Side-chain swaps in a minibinder against a PAAR repeat-containing protein

The target is a PAAR repeat-containing protein from Burkholderiales.

Target sequence: MKRFDIVKGDTTTAGGVVQGGASGDLLHGREQAYENDPVLCPACGSVGVIKCEGPRHSMTGPDAREAALSDDLCICKCSPPPKLIASQSTSYTLT

Starting binder: QNGYIEYEFEYKNGKAKMSFPAKKLSKKQQIFVLKEIEKLAELAKKGKLSFIEVKNKIHKLIEKLQ

Structure prediction before any mutation:
């Protein structure tokens, strides 16, 4: 099963927008997102953070943060938390 | 092991850690994949690849081998 990498500018099921990390790791010119990266969530008016969840073959960057994948959560004021949506299907992690 | 290849290497000012499925790979194929990870990690240490690019190349390799 494939879960796709999340980058800055990707959205959530509630129309949130991933703000990306400071790592400088680019995927097709956009920054890879990681756990705790901010997400602007217009549905609830709060800034959420990425929470990685579910089974995966782990990939952590140099600051020990897990790389975000499709269906990871945006922890904001929404209930249930929105899920991240990847804008591409060429870069992924097998699960 | 539990059918996973785990690899850690120095990357930027910390360490990158990666885990890959190995359950459907033979021991010979697992050694081959590990050697490829080592080569790509050296390039990433030198700034020639990101660790995302290493991960993608290795996932594609594993898919071809299965």
């Amino acid at each position: 099963m494939k879960r796709f990498d999340i980058v800055k500018g990707d959205t959530t099921t509630a129309g949130g927008v991933v703000q990306g990390g400071a790592s400088g790791d680019l995927l097709h010119g956009r920054e890879q997102a990681y756990e705790n990266d901010p997400v602007l969530c217009p549905a609830c008016g709060s800034v959420g953070v990425i929470k990685c969840e579910g089974p995966r073959h782990s990939m952590t960057g140099p600051d020990a943060r897990e790389a975000a994948l499709s269906d990871d959560l945006c922890i904001c004021k929404c209930s249930p938390p929105p899920k991240l949506i990847a804008s591409q299907s060429t870069s992924y992690t097998l699960t | 092991q539990n059918g996973y290849i785990e690899y850690e290497f120095e990357y930027k000012n910390g360490k990158a850690k990666m885990s890959f499925p190995a359950k459907k790979l033979s021991k010979k194929q697992q050694i081959f994949v590990l050697k490829e990870i080592e080569k790509l990690a050296e390039l990433a240490k030198k700034g020639k690849l990101s660790f995302i690019e290493v991960k993608n190349k290795i996932h594609k390799l594993i898919e071809k081998l299965q």

All structures and outcomes here are computed predictions, untested by experiment.

The first variant combines Y11V and E63Y. Binder Tyr11, in the first strand, hydrogen-bonds to target Asp25 and rests against Pro62. Binder Glu63, in the second helix, forms a salt bridge with target Lys2, hydrogen-bonds to Tyr92 and touches Leu94. In the prediction, the pair seems to hurt binding. No reliable complex emerges, so the cost cannot be divided between the swaps, and the starting binder remains the parent sequence.

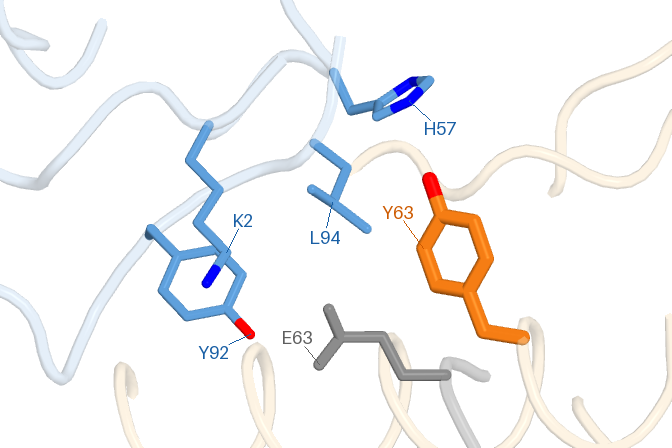
E63Y is shown with the old side chain in gray, the new one in orange, and target Lys2, His57, Tyr92 and Leu94 in blue. The close-ups each come from a single predicted structure, whose polar contacts are dashed; the text follows the consensus of the predictions, so the two can differ.

The next variant pairs A16Q with I52L. Binder Ala16, in the second strand, only grazes target Thr60, while Ile52, in the second helix, lies against target Gln32 and Met59. The predicted binding call is a large gain, and both swaps enter the parent sequence. Gln16 reaches target Gly61 and Pro62. Leu52 keeps the old contacts, adds target Leu27 and Asp25, and hydrogen-bonds to Asp25 through its backbone. Binder Lys17, Ser19 and Asn56 also gain hydrogen bonds. A longer side chain at 16 and a differently branched one at 52 may seat strand and helix more snugly, though neither can be credited alone.

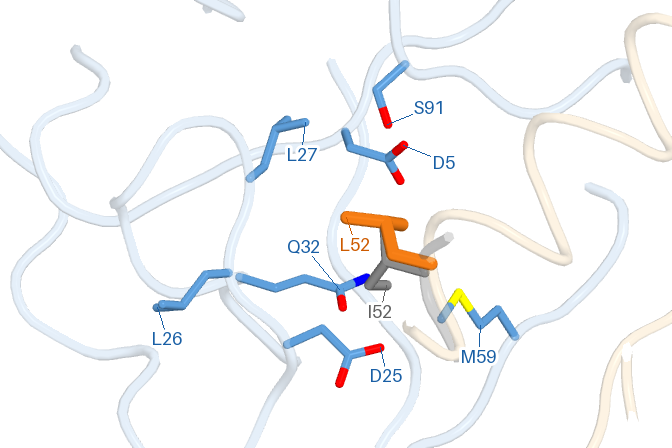
I52L is shown with target residues including Asp25, Leu27, Gln32 and Met59.

F20S and F51H replace two aromatic binder residues. Phe20, in the second strand, brushes target His57, and Phe51, in the second helix, makes a backbone hydrogen bond to target Asp25. Put simply, this binder is expected to stick far less tightly. It finds no dependable placement on the target. Neither ring makes much direct contact in the parent sequence, so the damage may lie in the binder's own packing.

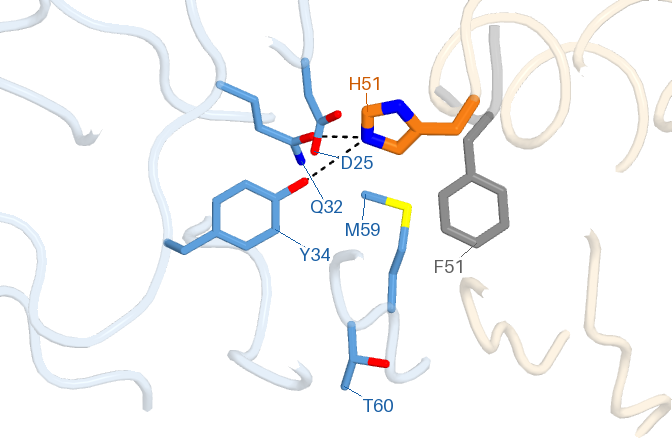
F51H is shown with target Asp25, Gln32, Tyr34, Met59 and Thr60.

K55I and E63Q each neutralize a charge on the second helix. Binder Lys55 forms a salt bridge with target Asp5, lies along Met59 and hydrogen-bonds to the backbone of Tyr92. Binder Glu63 engages target Lys2, Tyr92 and Leu94. As modelled, the swaps seem to hurt binding badly, leaving the bound arrangement uncertain. Neither replacement can form a salt bridge, which is a plausible cause.

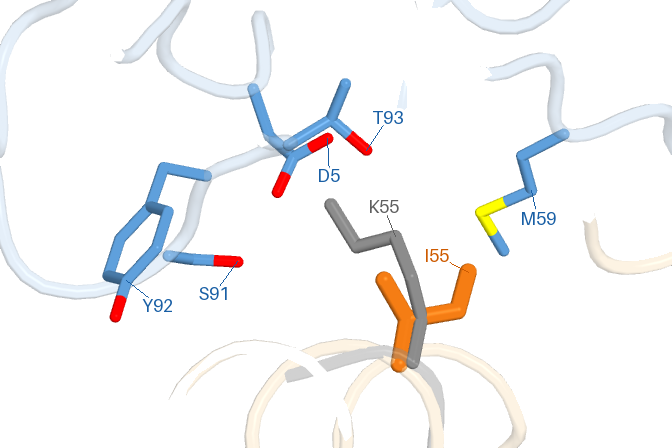
K55I is laid onto the parent's pose beside target Asp5, Met59 and Tyr92.

K15A and P21L both fall in the second strand. Binder Lys15 skims target Gly61, and Pro21 nestles against target His57 and Leu94. The computed verdict is a large loss. Ala15 makes no lasting contact, and Leu21 keeps His57 but loses Leu94, while binder His59 now also touches His57. Proline's compact ring may suit this spot or shape the strand, although the swap at 15 could contribute.

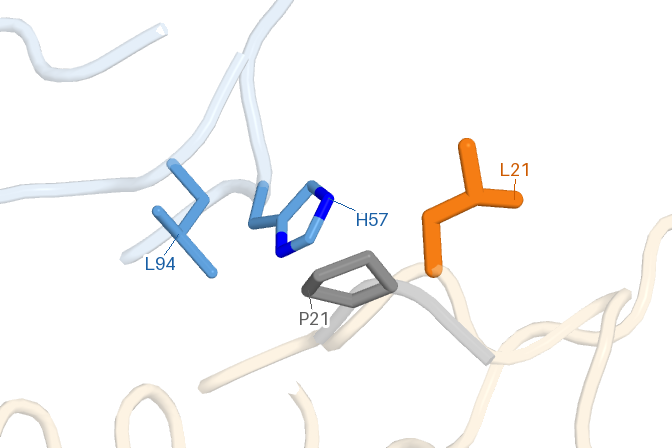
P21L is shown with target His57 and Leu94.

Another variant places K55M and K60V in the second helix. Binder Lys55 meets target Asp5, Met59 and the Tyr92 backbone, and binder Lys60 leans on Tyr92. In short, the binder is predicted to hold much less tightly. No trustworthy complex results. Methionine resembles the hydrocarbon stem of lysine but lacks its charged tip, which may explain part of the loss.

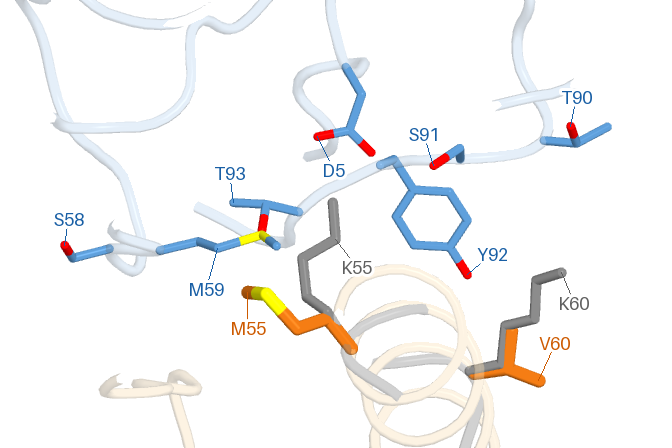
K55M and K60V are laid onto the parent's pose near target Asp5, Met59 and Tyr92.

Y11F and L52M come next. The first removes the hydroxyl from binder Tyr11, which hydrogen-bonds to target Asp25. The second replaces the leucine lying among target Asp25, Leu27, Gln32 and Met59. Together they seem to weaken predicted binding severely. With the binder's position unresolved, contacts cannot show which swap is responsible.

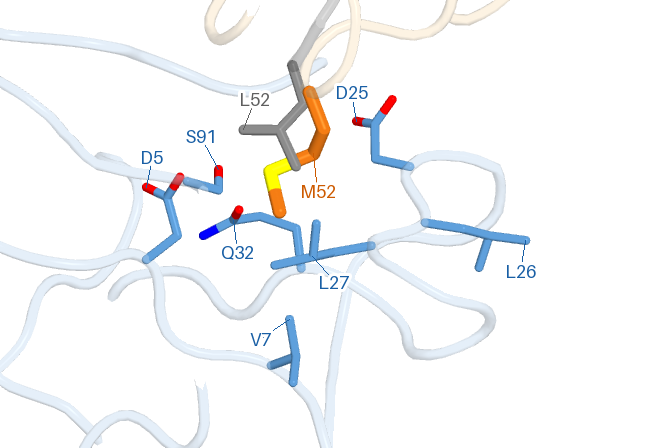
L52M is shown with target residues including Asp25, Leu27 and Gln32.

E63V alone replaces the binder glutamate that meets target Lys2, Tyr92 and Leu94. The predicted binding call is a loss. Val63 retains only the contact with Leu94. A short hydrocarbon side chain can supply neither the salt bridge nor the hydrogen bond, so glutamate's reach and charge probably both count here.

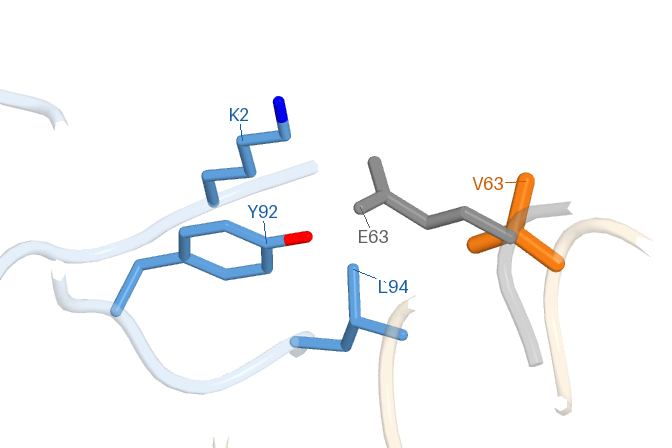
E63V is shown with target Lys2, Tyr92 and Leu94.

N13K is paired with F51A. Binder Asn13, in the loop between the strands, has no persistent target contact, and Phe51 bonds to target Asp25 through its backbone. Put simply, this binder is expected to stick more tightly, and it becomes the parent sequence. Ala51 keeps the backbone bond, which evidently needs no ring. Lys13 finds no stable partner, and binder Gln16 loses touch with target Gly61. The contacts do not explain the gain.

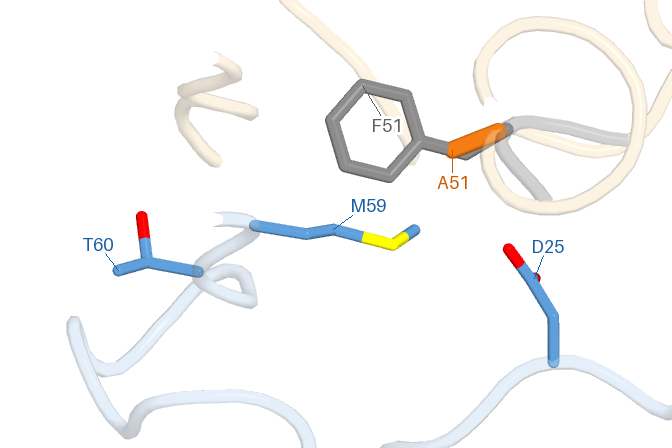
F51A is shown with target Asp25, Met59 and Thr60.

F20S and K55M are now combined. Binder Phe20 makes only glancing contact with target His57, while Lys55 engages target Asp5, Met59 and Tyr92. In the prediction, the combination seems to hurt binding greatly, and no clear binding mode appears. It may couple a lost salt bridge with a less stable binder, since serine cannot fill the space of a phenyl ring.

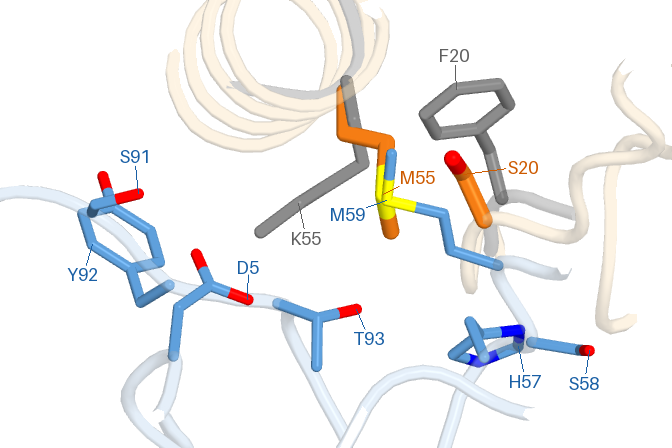
K55M and F20S are laid onto the parent's pose near target Asp5, His57, Met59 and Tyr92.

K55M is then made alone, replacing the same lysine beside target Asp5, Met59 and Tyr92. The computed call is a loss. Met55 lies against target Met59 and Thr93, but the salt bridge and the bond to the Tyr92 backbone are gone. Binder Asn56 also trades its hydrogen bond with target Ser91 for one with the Thr90 backbone. Nonpolar contact apparently cannot replace the charged tip. The loss is milder than in the previous variant, suggesting that F20S does harm of its own.

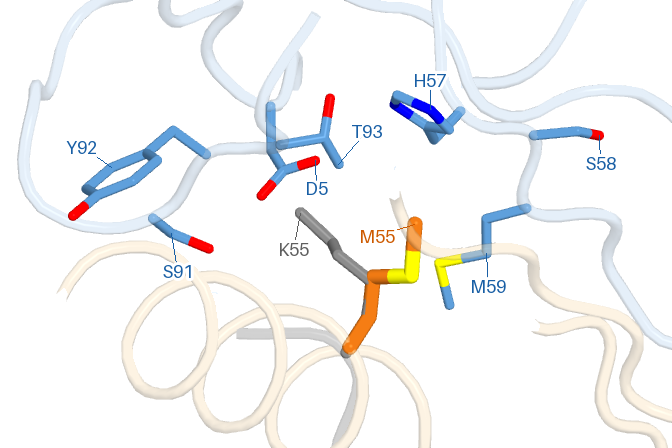
K55M is shown with target residues including Asp5, Met59, Tyr92 and Thr93.

A51E changes the binder alanine whose backbone bonds to target Asp25. In plain terms, the binder is predicted to stick far less tightly. The variant yields no convincing complex. A likely reason is repulsion, as the swap brings a carboxylate close to that of Asp25.

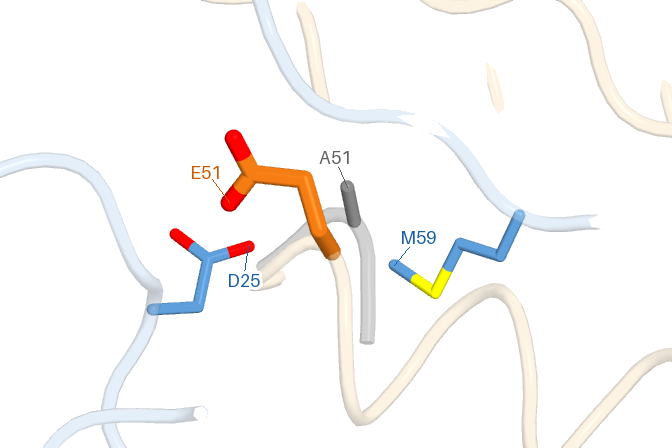
A51E is laid onto the parent's pose beside target Asp25 and Met59.

E42K reverses a charge in the binder's first helix, where Glu42 has no regular contact with the target. As modelled, the swap seems binding-neutral, and it is not kept. Lys42 also finds no partner, so this position probably lies too far from the interface for its charge to matter.

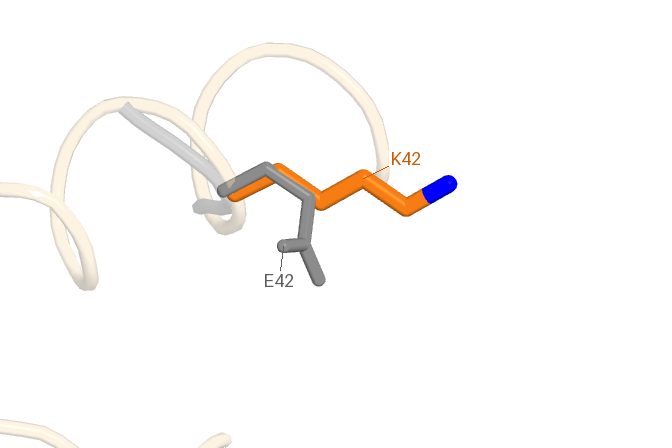
E42K is shown with no target residue near enough to draw.

H59E alters the second helix, where binder His59 rests on target Thr93 and Leu94, hydrogen-bonding to Thr93 and to the Leu94 backbone. The predicted binding call is a large loss. Glu59 still touches both residues and keeps the backbone bond, but the bond to Thr93 disappears, and binder Lys60 comes away from target Tyr92. The histidine ring may fit this strand better than a flexible acid that is costly to withdraw from water.

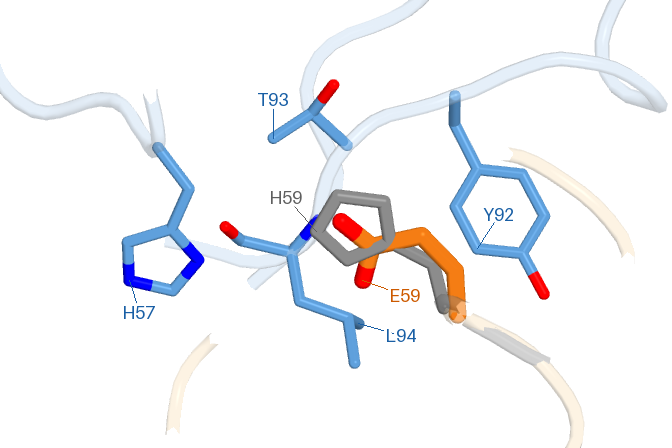
H59E is shown with target His57, Tyr92, Thr93 and Leu94.

Y11R and S19T change one residue in each strand. Binder Tyr11 touches and hydrogen-bonds to target Asp25, and Ser19 hydrogen-bonds to the backbone of target Ser58. Put simply, the binder is expected to stick about as before, and the parent sequence stands. Thr19 preserves serine's bonds, as suits another hydroxyl side chain. Binder Arg11 and Lys13 form salt bridges with Asp25 while binder Lys12 loses its own, so the aspartate may merely be exchanging partners.

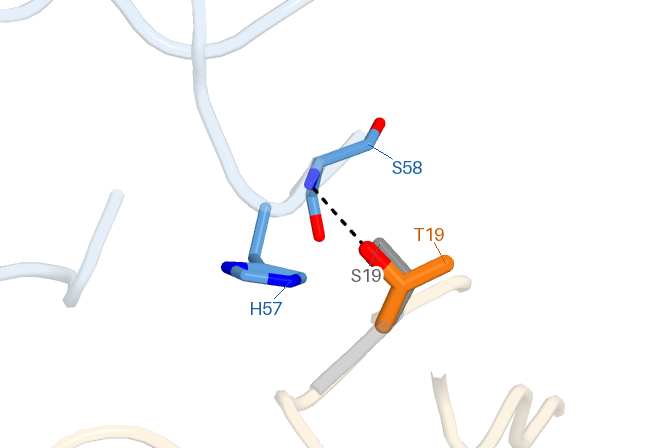
S19T is shown with target His57 and Ser58.

Y11F alone removes the hydroxyl from the binder tyrosine that rests on and hydrogen-bonds to target Asp25. In the prediction, it seems to help binding, and the swap is kept. Phe11 has no sustained target contact, and binder Lys12 loses its salt bridge to Asp25. However, binder Lys13 now bonds to the backbone of target Gly24 and touches Pro62, and Gln16 regains target Gly61. Releasing Asp25 may let the loop settle more favorably. This also points to L52M as the likelier liability in the earlier pairing, although the parent sequence differs.

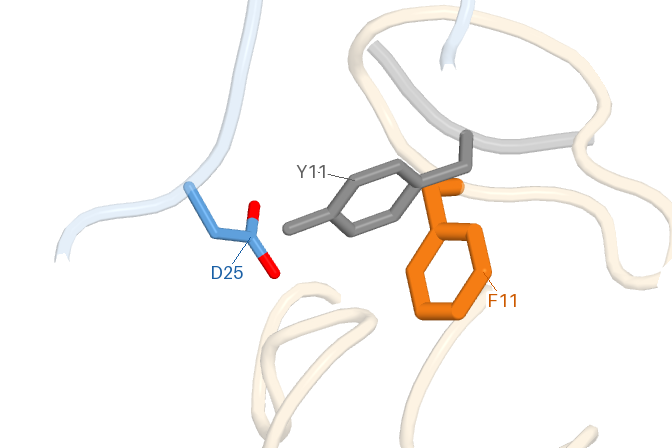
Y11F is shown with target Asp25.

This variant is the best overall. It carries Y11F, N13K, A16Q, F51A and I52L, has a confidently modelled interface, and is predicted to bind far better than the starting binder.

Final sequence: QNGYIEYEFEFKKGKQKMSFPAKKLSKKQQIFVLKEIEKLAELAKKGKLSALEVKNKIHKLIEKLQ

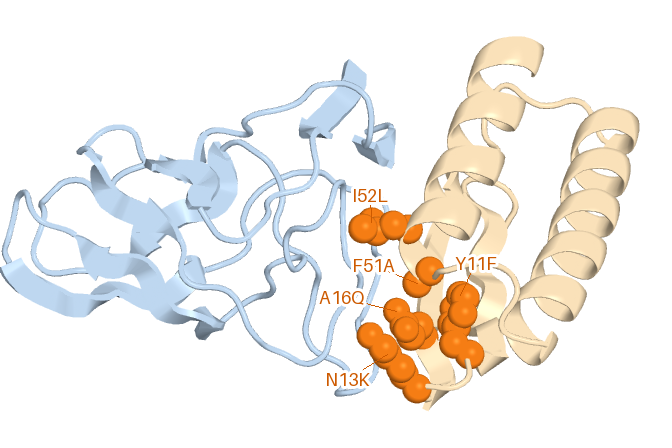
The whole final complex shows the target in pale blue and the binder in pale orange, with side chains that differ from the start as orange spheres.

The predictions favor a binder that grips this target with a strand and a helix. Along the strand, binder residues 17 and 19 pair backbone to backbone with target Thr60 and Ser58, Met18 covers target Met59, and Pro21 meets target His57 and Leu94. Serine or threonine appears acceptable at 19. Glutamine at 16 and lysine at 13 extend the contact to target Pro62, though neither is tested alone. Position 11 does better with phenylalanine than with tyrosine, despite the lost hydrogen bond.

Along the helix, the predictions favor an uncharged residue at 51, where alanine suffices, and leucine at 52, with both backbones bonded to target Asp25. The clearest preferences, each supported by a single swap, are lysine at 55 for target Asp5, histidine at 59 for target Thr93 and Leu94, and glutamate at 63 for target Lys2 and Tyr92. The predictions disfavor nonpolar replacements for these salt bridges and glutamate at 51 or 59. On the less direct evidence of paired swaps, they also argue against serine at 20, leucine at 21 and methionine at 52.